User: The target is a YkuD domain-containing protein from Chroococcaceae.

Target sequence: MPSIEFYLQLPLNPRLSLIYGYLLIKRRPQDAGIKMLATSGTVGHQCAGSWTRKRRGPLPPSGAIGAHKYTVSTQRLWLPHVKGVEGSFYAIAPFSVQLGSVTRGDFGIHFDANVPGSAGCIVIPQQAHWDLFCQLMQEFRDAGIQQIPLAVYYST

Starting minibinder sequence: MPFSLESEEFILYDKALERIFERAFGSDPKAYKSLGKSEIKEKFTPEEKKIFEKHESVAMAFLAR

Predicted complex (target, then binder):
């Protein structure tokens, strides 16, 4: 069963430059996996607890979404008119999560073409990694796998 | 009723829009990435513009939340 994990270090205080982590993609649980440089959130909003900041903070970590489990759809969407995406997009479910009084949602995984970072989506900045990600998603879909478990881990 | 990005109806719009862009600009995204929205839509038939605008409306409403 394939799986995706996202790792990002979020310091106590925000940095002046974008912080990068990585996606780890496994075709099977026993595989070492494929690491791809990735990030989530905007410059200045990548710090401990920042995932409650709508359109600024990174994707909420798996521990913050209660009983929900993230999944990534293998269905490719094509969003040419969405700034920052301008191409293929893979949606993350659940489409909305409650974080105290704040609701966030509408997350996905896409290429980071122009402006570094994201409003919450996980973005891959390297074209070679993005091409491989899309190839893997198609491989999984061709094998009949429609949703892939995603776990999101932040450390200080 | 608003579509989700994975509804069957939106997926049909999404596939139609990709075919429209391929017809109008070919397979190279550089042909349209530097263009403004009005320049892009100038290449479309009236029906193609409607598909683009509907797809855009759904995507922007979803990603704005």

All structures and binding outcomes here are computed from modelled interfaces, not measured.

Gain, loss or no change from I11L+Y13W+Y32W?

Expert: A predicted gain, and this candidate becomes the reference. Binder Tyr32 touches only target Trp78, while the larger Trp32 also reaches Pro80 and Glu86. Binder Leu11 keeps the contact with target Gln75, now shared by binder Glu6, and position 13 makes no lasting contact. Trp32 is the likeliest contributor, though it is not tested alone.

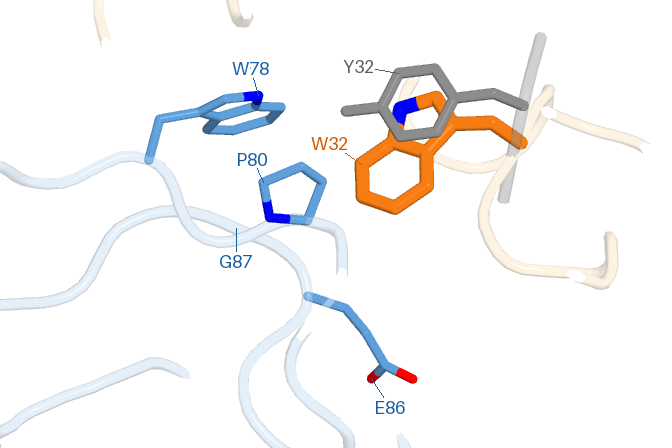
Y32W near target Trp78, Pro80 and Glu86, with the old side chain gray, the new one orange and target residues blue. Throughout, dashed lines are the polar contacts of just the one model drawn; some don't hold up in repeat predictions, and the text doesn't count them.

User: Does the D14N+W32Y+E56D variant improve binding?

Expert: No, a large regression is predicted. In the reference, binder Asp14 hydrogen-bonds to target Trp78's backbone, binder Trp32 lies against Trp78, and binder Glu56 meets target His81. The candidate has no reliable placement, and the blame cannot be divided.

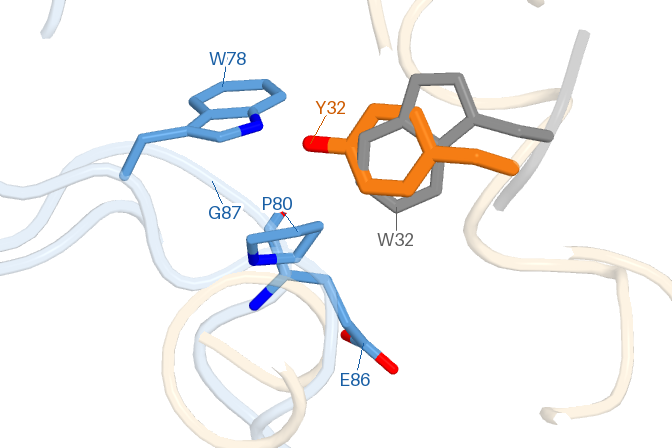
W32Y overlaid on the reference pose, near target Trp78, Pro80 and Glu86.

User: I'm thinking about E18I for the binder. Worth it?

Expert: Probably not; binding is predicted to fall sharply, with no clear docking. Glu18, on the binder's first helix, forms a salt bridge with target Arg76 and touches Trp78. Isoleucine cannot pair with that charge, suggesting the bridge is important.

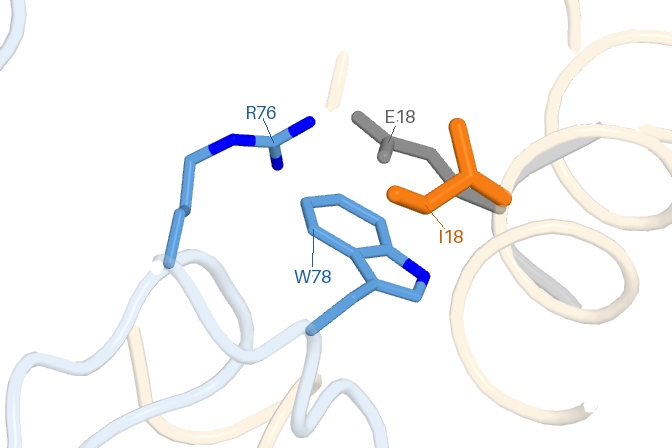
E18I overlaid on the reference pose, near target Arg76 and Trp78.

User: Gain, loss or no change from H55E+E56I+L63G?

Expert: A large predicted loss, with no trustworthy complex. On the binder's third helix, His55 hydrogen-bonds to target His81 and Trp78's backbone, Glu56 touches target His81, and Leu63 covers target Val82 and Phe95. All are replaced together, and glycine may also loosen the helix.

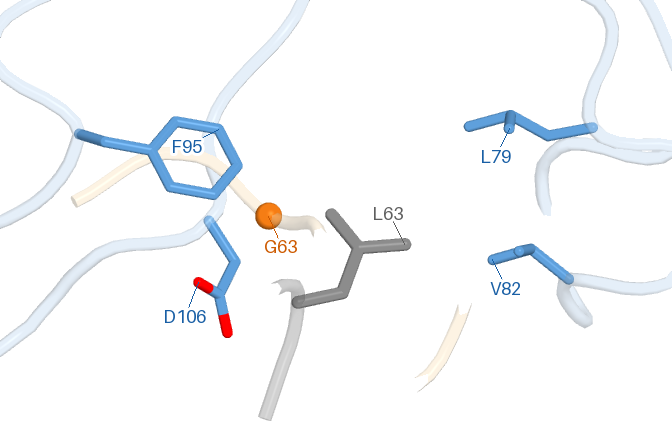
L63G overlaid on the reference pose, near target Val82 and Phe95.

User: Is F21Y an improvement in binding?

Expert: Yes, a predicted improvement, and it becomes the reference. In the first helix, binder Phe21 touches target Pro80, whereas Tyr21 meets both Pro80 and Trp78. Tyrosine keeps the ring and adds a hydroxyl, but no new hydrogen bond appears, so better packing is the plausible reason.

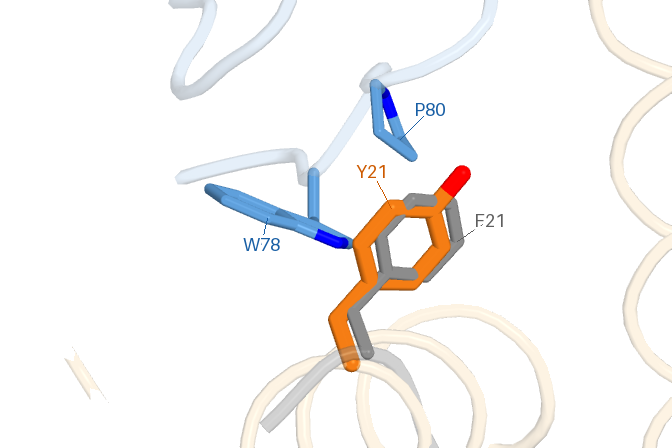
F21Y beside target Trp78 and Pro80.

User: I'm thinking about E6Q+L11V. Worth it?

Expert: Probably not; expected binding drops steeply. The binder's loop residue Glu6 hydrogen-bonds to target Ser73 and touches Gln75, while Gln6 shifts to target Ala91 and Gln147. Binder Val11 still meets target Gln75, but binder His55 loses its bond to the target backbone. The new contacts apparently do not compensate.

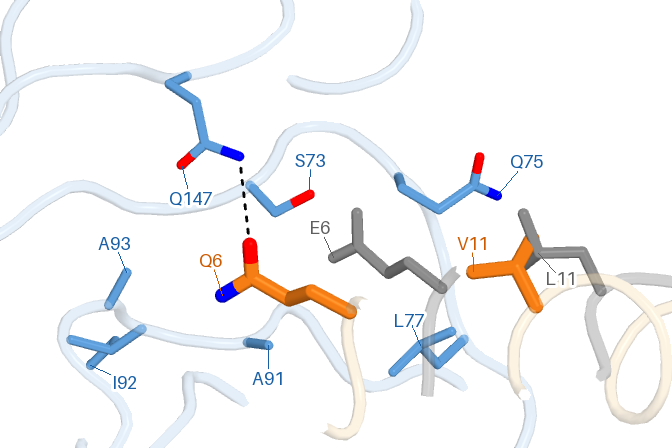
E6Q+L11V near target Ser73, Gln75, Ala91 and Gln147.

User: Gain, loss or no change from E6A+D14W+F62N?

Expert: A large predicted loss, and the binder's placement becomes uncertain. This removes the hydrogen-bonding carboxylates of binder Glu6 and Asp14, along with the Phe62 ring that rests on target Phe95. Any of these could matter.

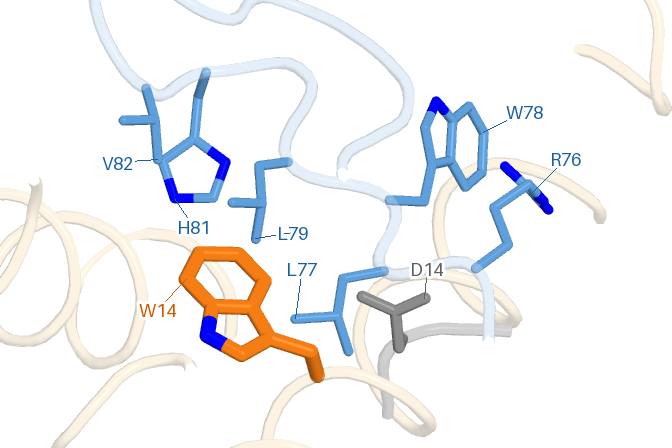
D14W near target Leu77 and Trp78.

User: Does P29R improve binding to the target?

Expert: No; predicted binding is about the same, so the reference keeps Pro29. That binder loop residue makes no lasting contact, while Arg29 forms a salt bridge with target Glu86 and hydrogen-bonds to the Val85 and Glu86 backbone. These contacts do not explain the flat result.

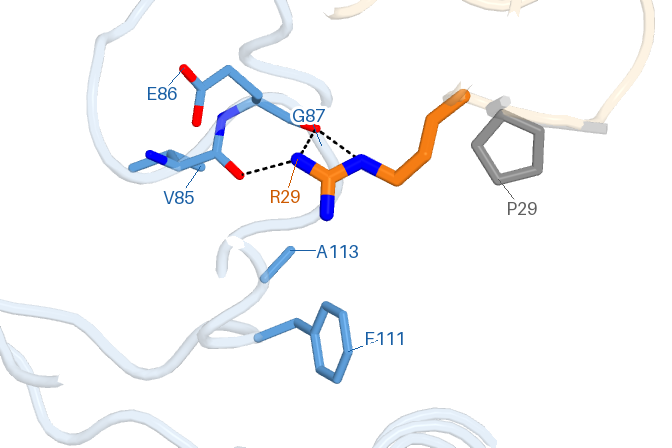
P29R beside target Val85 and Glu86.

User: Would L5F+K33P+A59S be worth it?

Expert: Probably not; binding is predicted to fall substantially. Binder Phe5 extends beyond target Leu77 to Phe89, Ala91 and Phe95, and binder Ser59, like alanine, only grazes the surface. However, binder Pro33 gives up lysine's contact with target Glu86, binder Glu6 and Leu11 leave target Gln75, and binder Trp32 leaves target Pro80. The added packing seems to come at the expense of existing contacts.

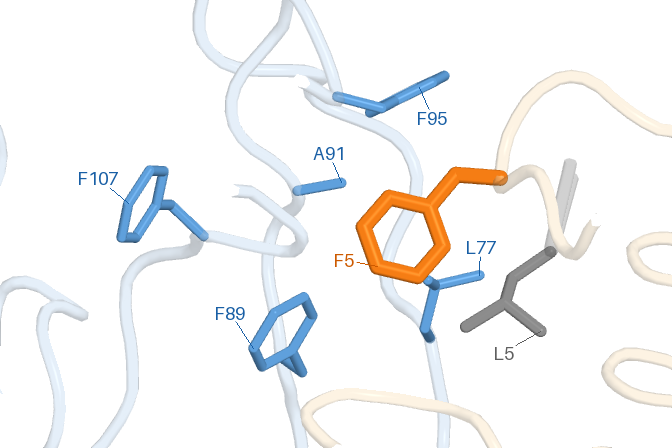
L5F near target Leu77, Phe89, Ala91 and Phe95.

User: Gain, loss or no change from M60L?

Expert: Essentially no change is predicted, and the reference stands. Binder Met60 touches target Val82, while Leu60 has no consistent partner, so that contact looks dispensable.

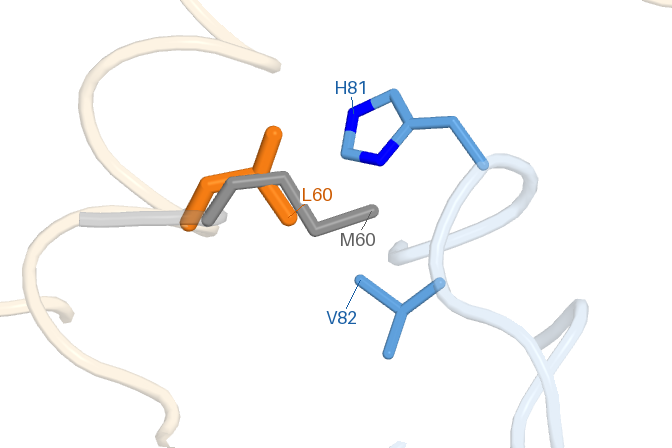
M60L near target His81 and Val82.

User: Does L17E+A59L represent an improvement?

Expert: No, a severe predicted regression, without a dependable bound structure. Binder Leu17 lies against target Trp78 and Pro80, a nonpolar patch probably unsuited to glutamate. Binder Ala59 just brushes target Leu79 and His81, where leucine might be crowded. Neither effect is isolated.

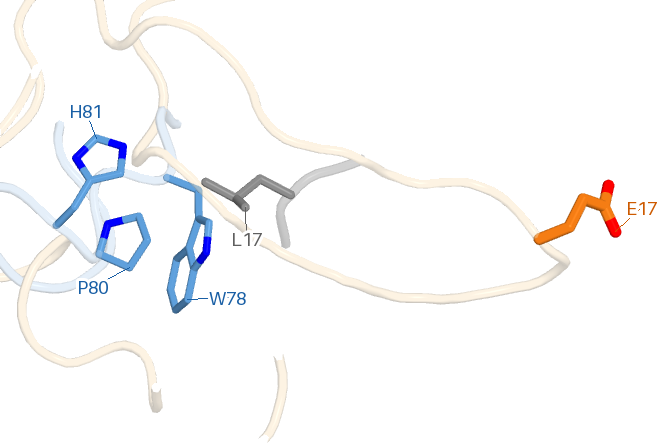
L17E overlaid on the reference pose, near target Trp78 and Pro80.

User: I'm considering E6R+D14L+H55F. Worth it?

Expert: Probably not; much weaker binding is expected, and the docking is unresolved. Binder Asp14 and His55 both hydrogen-bond to target Trp78's backbone, which leucine and phenylalanine side chains cannot do. Binder Arg6 also reverses the charge beside target Ser73.

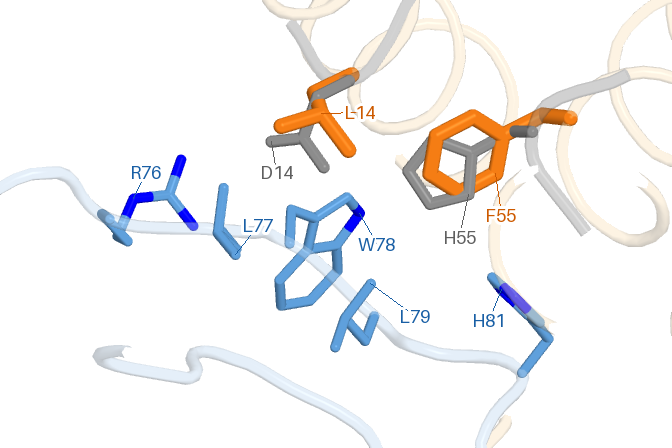
D14L+H55F near target Leu77, Trp78 and His81.

User: Gain, loss or no change from L5V+A59N?

Expert: A predicted loss. Binder Val5 retains the contact with target Leu77, and binder Asn59 meets target His81 and Val82 more fully than alanine. Binder Phe62 and Leu63 make new contacts with target Asp106, but Phe62 leaves target Phe95. Losing that aromatic pairing may be the cost.

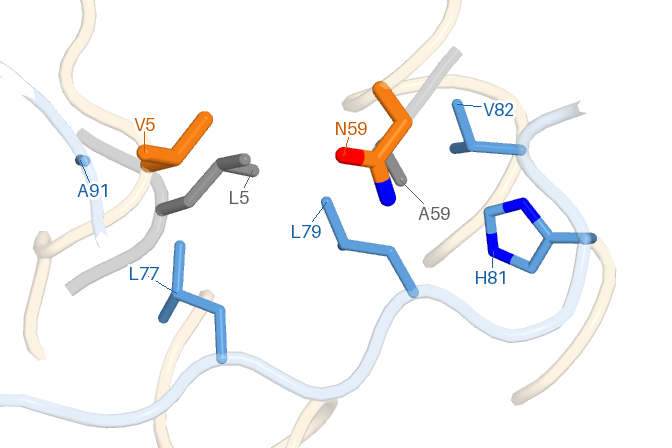
L5V+A59N near target Leu77, His81 and Val82.

User: Is the E6Y variant an improvement?

Expert: No, a large predicted regression. Binder Tyr6 rests against target Ser73 and Ala91 without glutamate's hydrogen bond, and binder Trp32 and Lys33 lose target Glu86. Since the glutamine candidate also loses the Ser73 bond, this site seems to prefer a carboxylate.

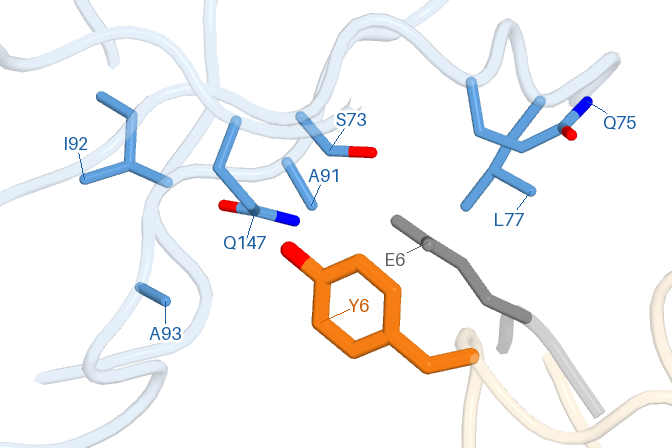
E6Y near target Ser73, Gln75 and Ala91.

User: I'm thinking about A64V. Worth it?

Expert: Probably not; predicted binding falls sharply and no convincing complex emerges. Ala64, near the binder's end, only skims target Asp106. Valine suits helices less well, but the contacts do not explain so large a drop.

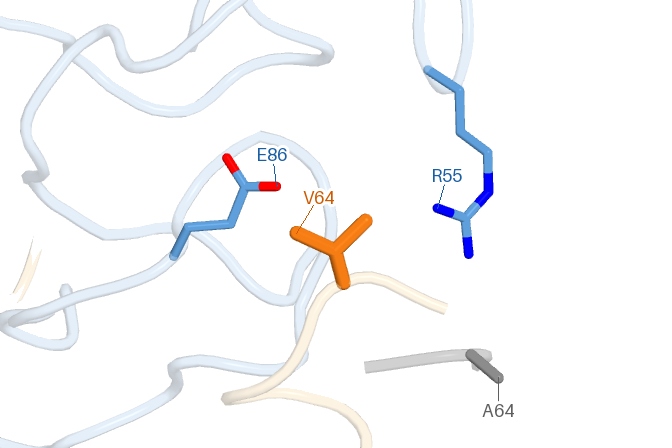
A64V overlaid on the reference pose, with target Arg55 and Glu86.

User: Gain, loss or no change from D14V+Y21F?

Expert: A large predicted loss, leaving the binding mode unclear. Valine cannot reproduce binder Asp14's hydrogen bond to target Trp78, and Y21F undoes an earlier gain beside the same residue. Both may contribute.

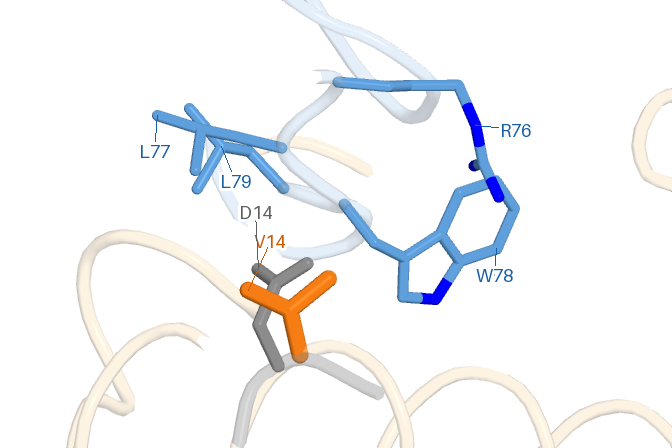
D14V overlaid on the reference pose, near target Leu77 and Trp78.

User: Does E6F+E56D+F62Y improve binding?

Expert: No, a major regression is predicted, with no reliable placement. Binder Phe6 cannot hydrogen-bond to target Ser73, which may be enough, judging by E6Y. Shortening binder Glu56 beside target His81, or adding a hydroxyl to binder Phe62 beside target Phe95, could also hurt.

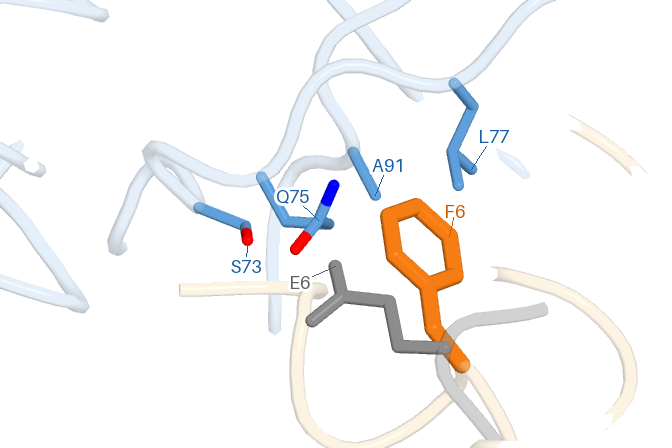
E6F overlaid on the reference pose, near target Ser73 and Gln75.

User: I'm considering A59V+L63F. Worth it?

Expert: Probably, yes. A gain is predicted, and this becomes the reference. Binder Val59 sits against target Leu79 and His81, which alanine hardly reaches. Binder Phe63 keeps leucine's contacts with target Val82 and Asp106 and adds Phe89 and Phe95, although binder His55 loses target Leu79. Fuller hydrophobic packing probably helps, but neither mutation can be credited alone.

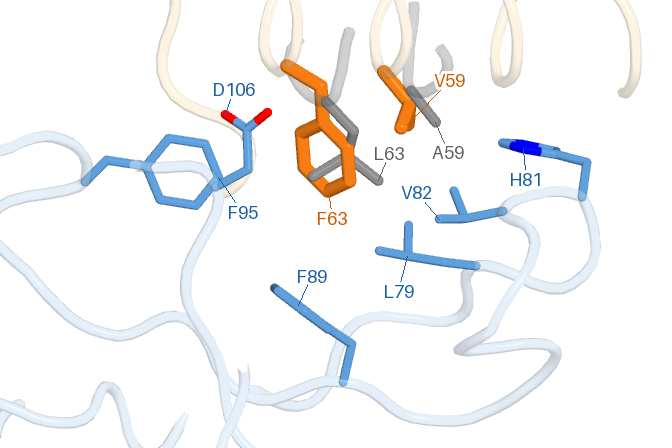
A59V+L63F near target Leu79, His81, Phe89 and Phe95.

User: Which design is best overall, and what does this target want?

Expert: The best carries I11L+Y13W+F21Y+Y32W+A59V+L63F. It is predicted to bind far better than the start, with a confidently modelled interface.

Final sequence: MPFSLESEEFLLWDKALERIYERAFGSDPKAWKSLGKSEIKEKFTPEEKKIFEKHESVVMAFFAR

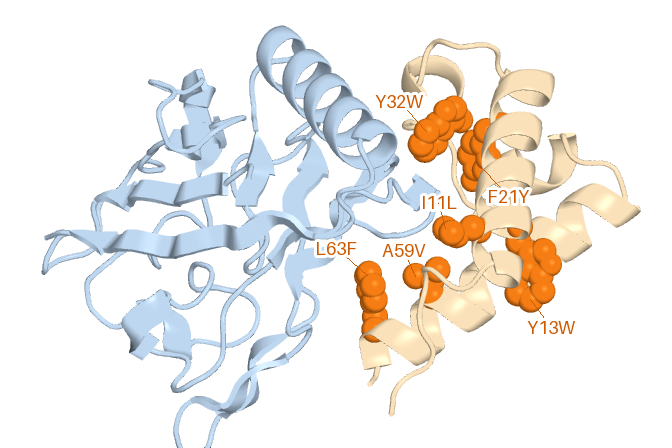
The whole final complex, with the target pale blue, the binder pale orange and side chains that differ from the start as orange spheres.

The predictions favor surrounding target Trp78 and Pro80 with nonpolar and aromatic side chains, here binder Leu17, Tyr21 and Trp32. On the third helix, they favor compact Val59 against target Leu79 and His81, together with rings at binder positions 62 and 63 against target Phe95.

They also favor keeping the binder's polar anchors: Glu6 for target Ser73, Glu18 for target Arg76, and Asp14 and His55 for target Trp78's backbone. Single mutations support the two glutamates, while the evidence for Asp14 and His55 comes only from combinations.

The predictions argue against replacing those anchors, putting valine at binder position 64 and, less certainly, introducing a negative charge at 17. Extra contacts alone do not ensure a predicted gain, especially when they displace established ones.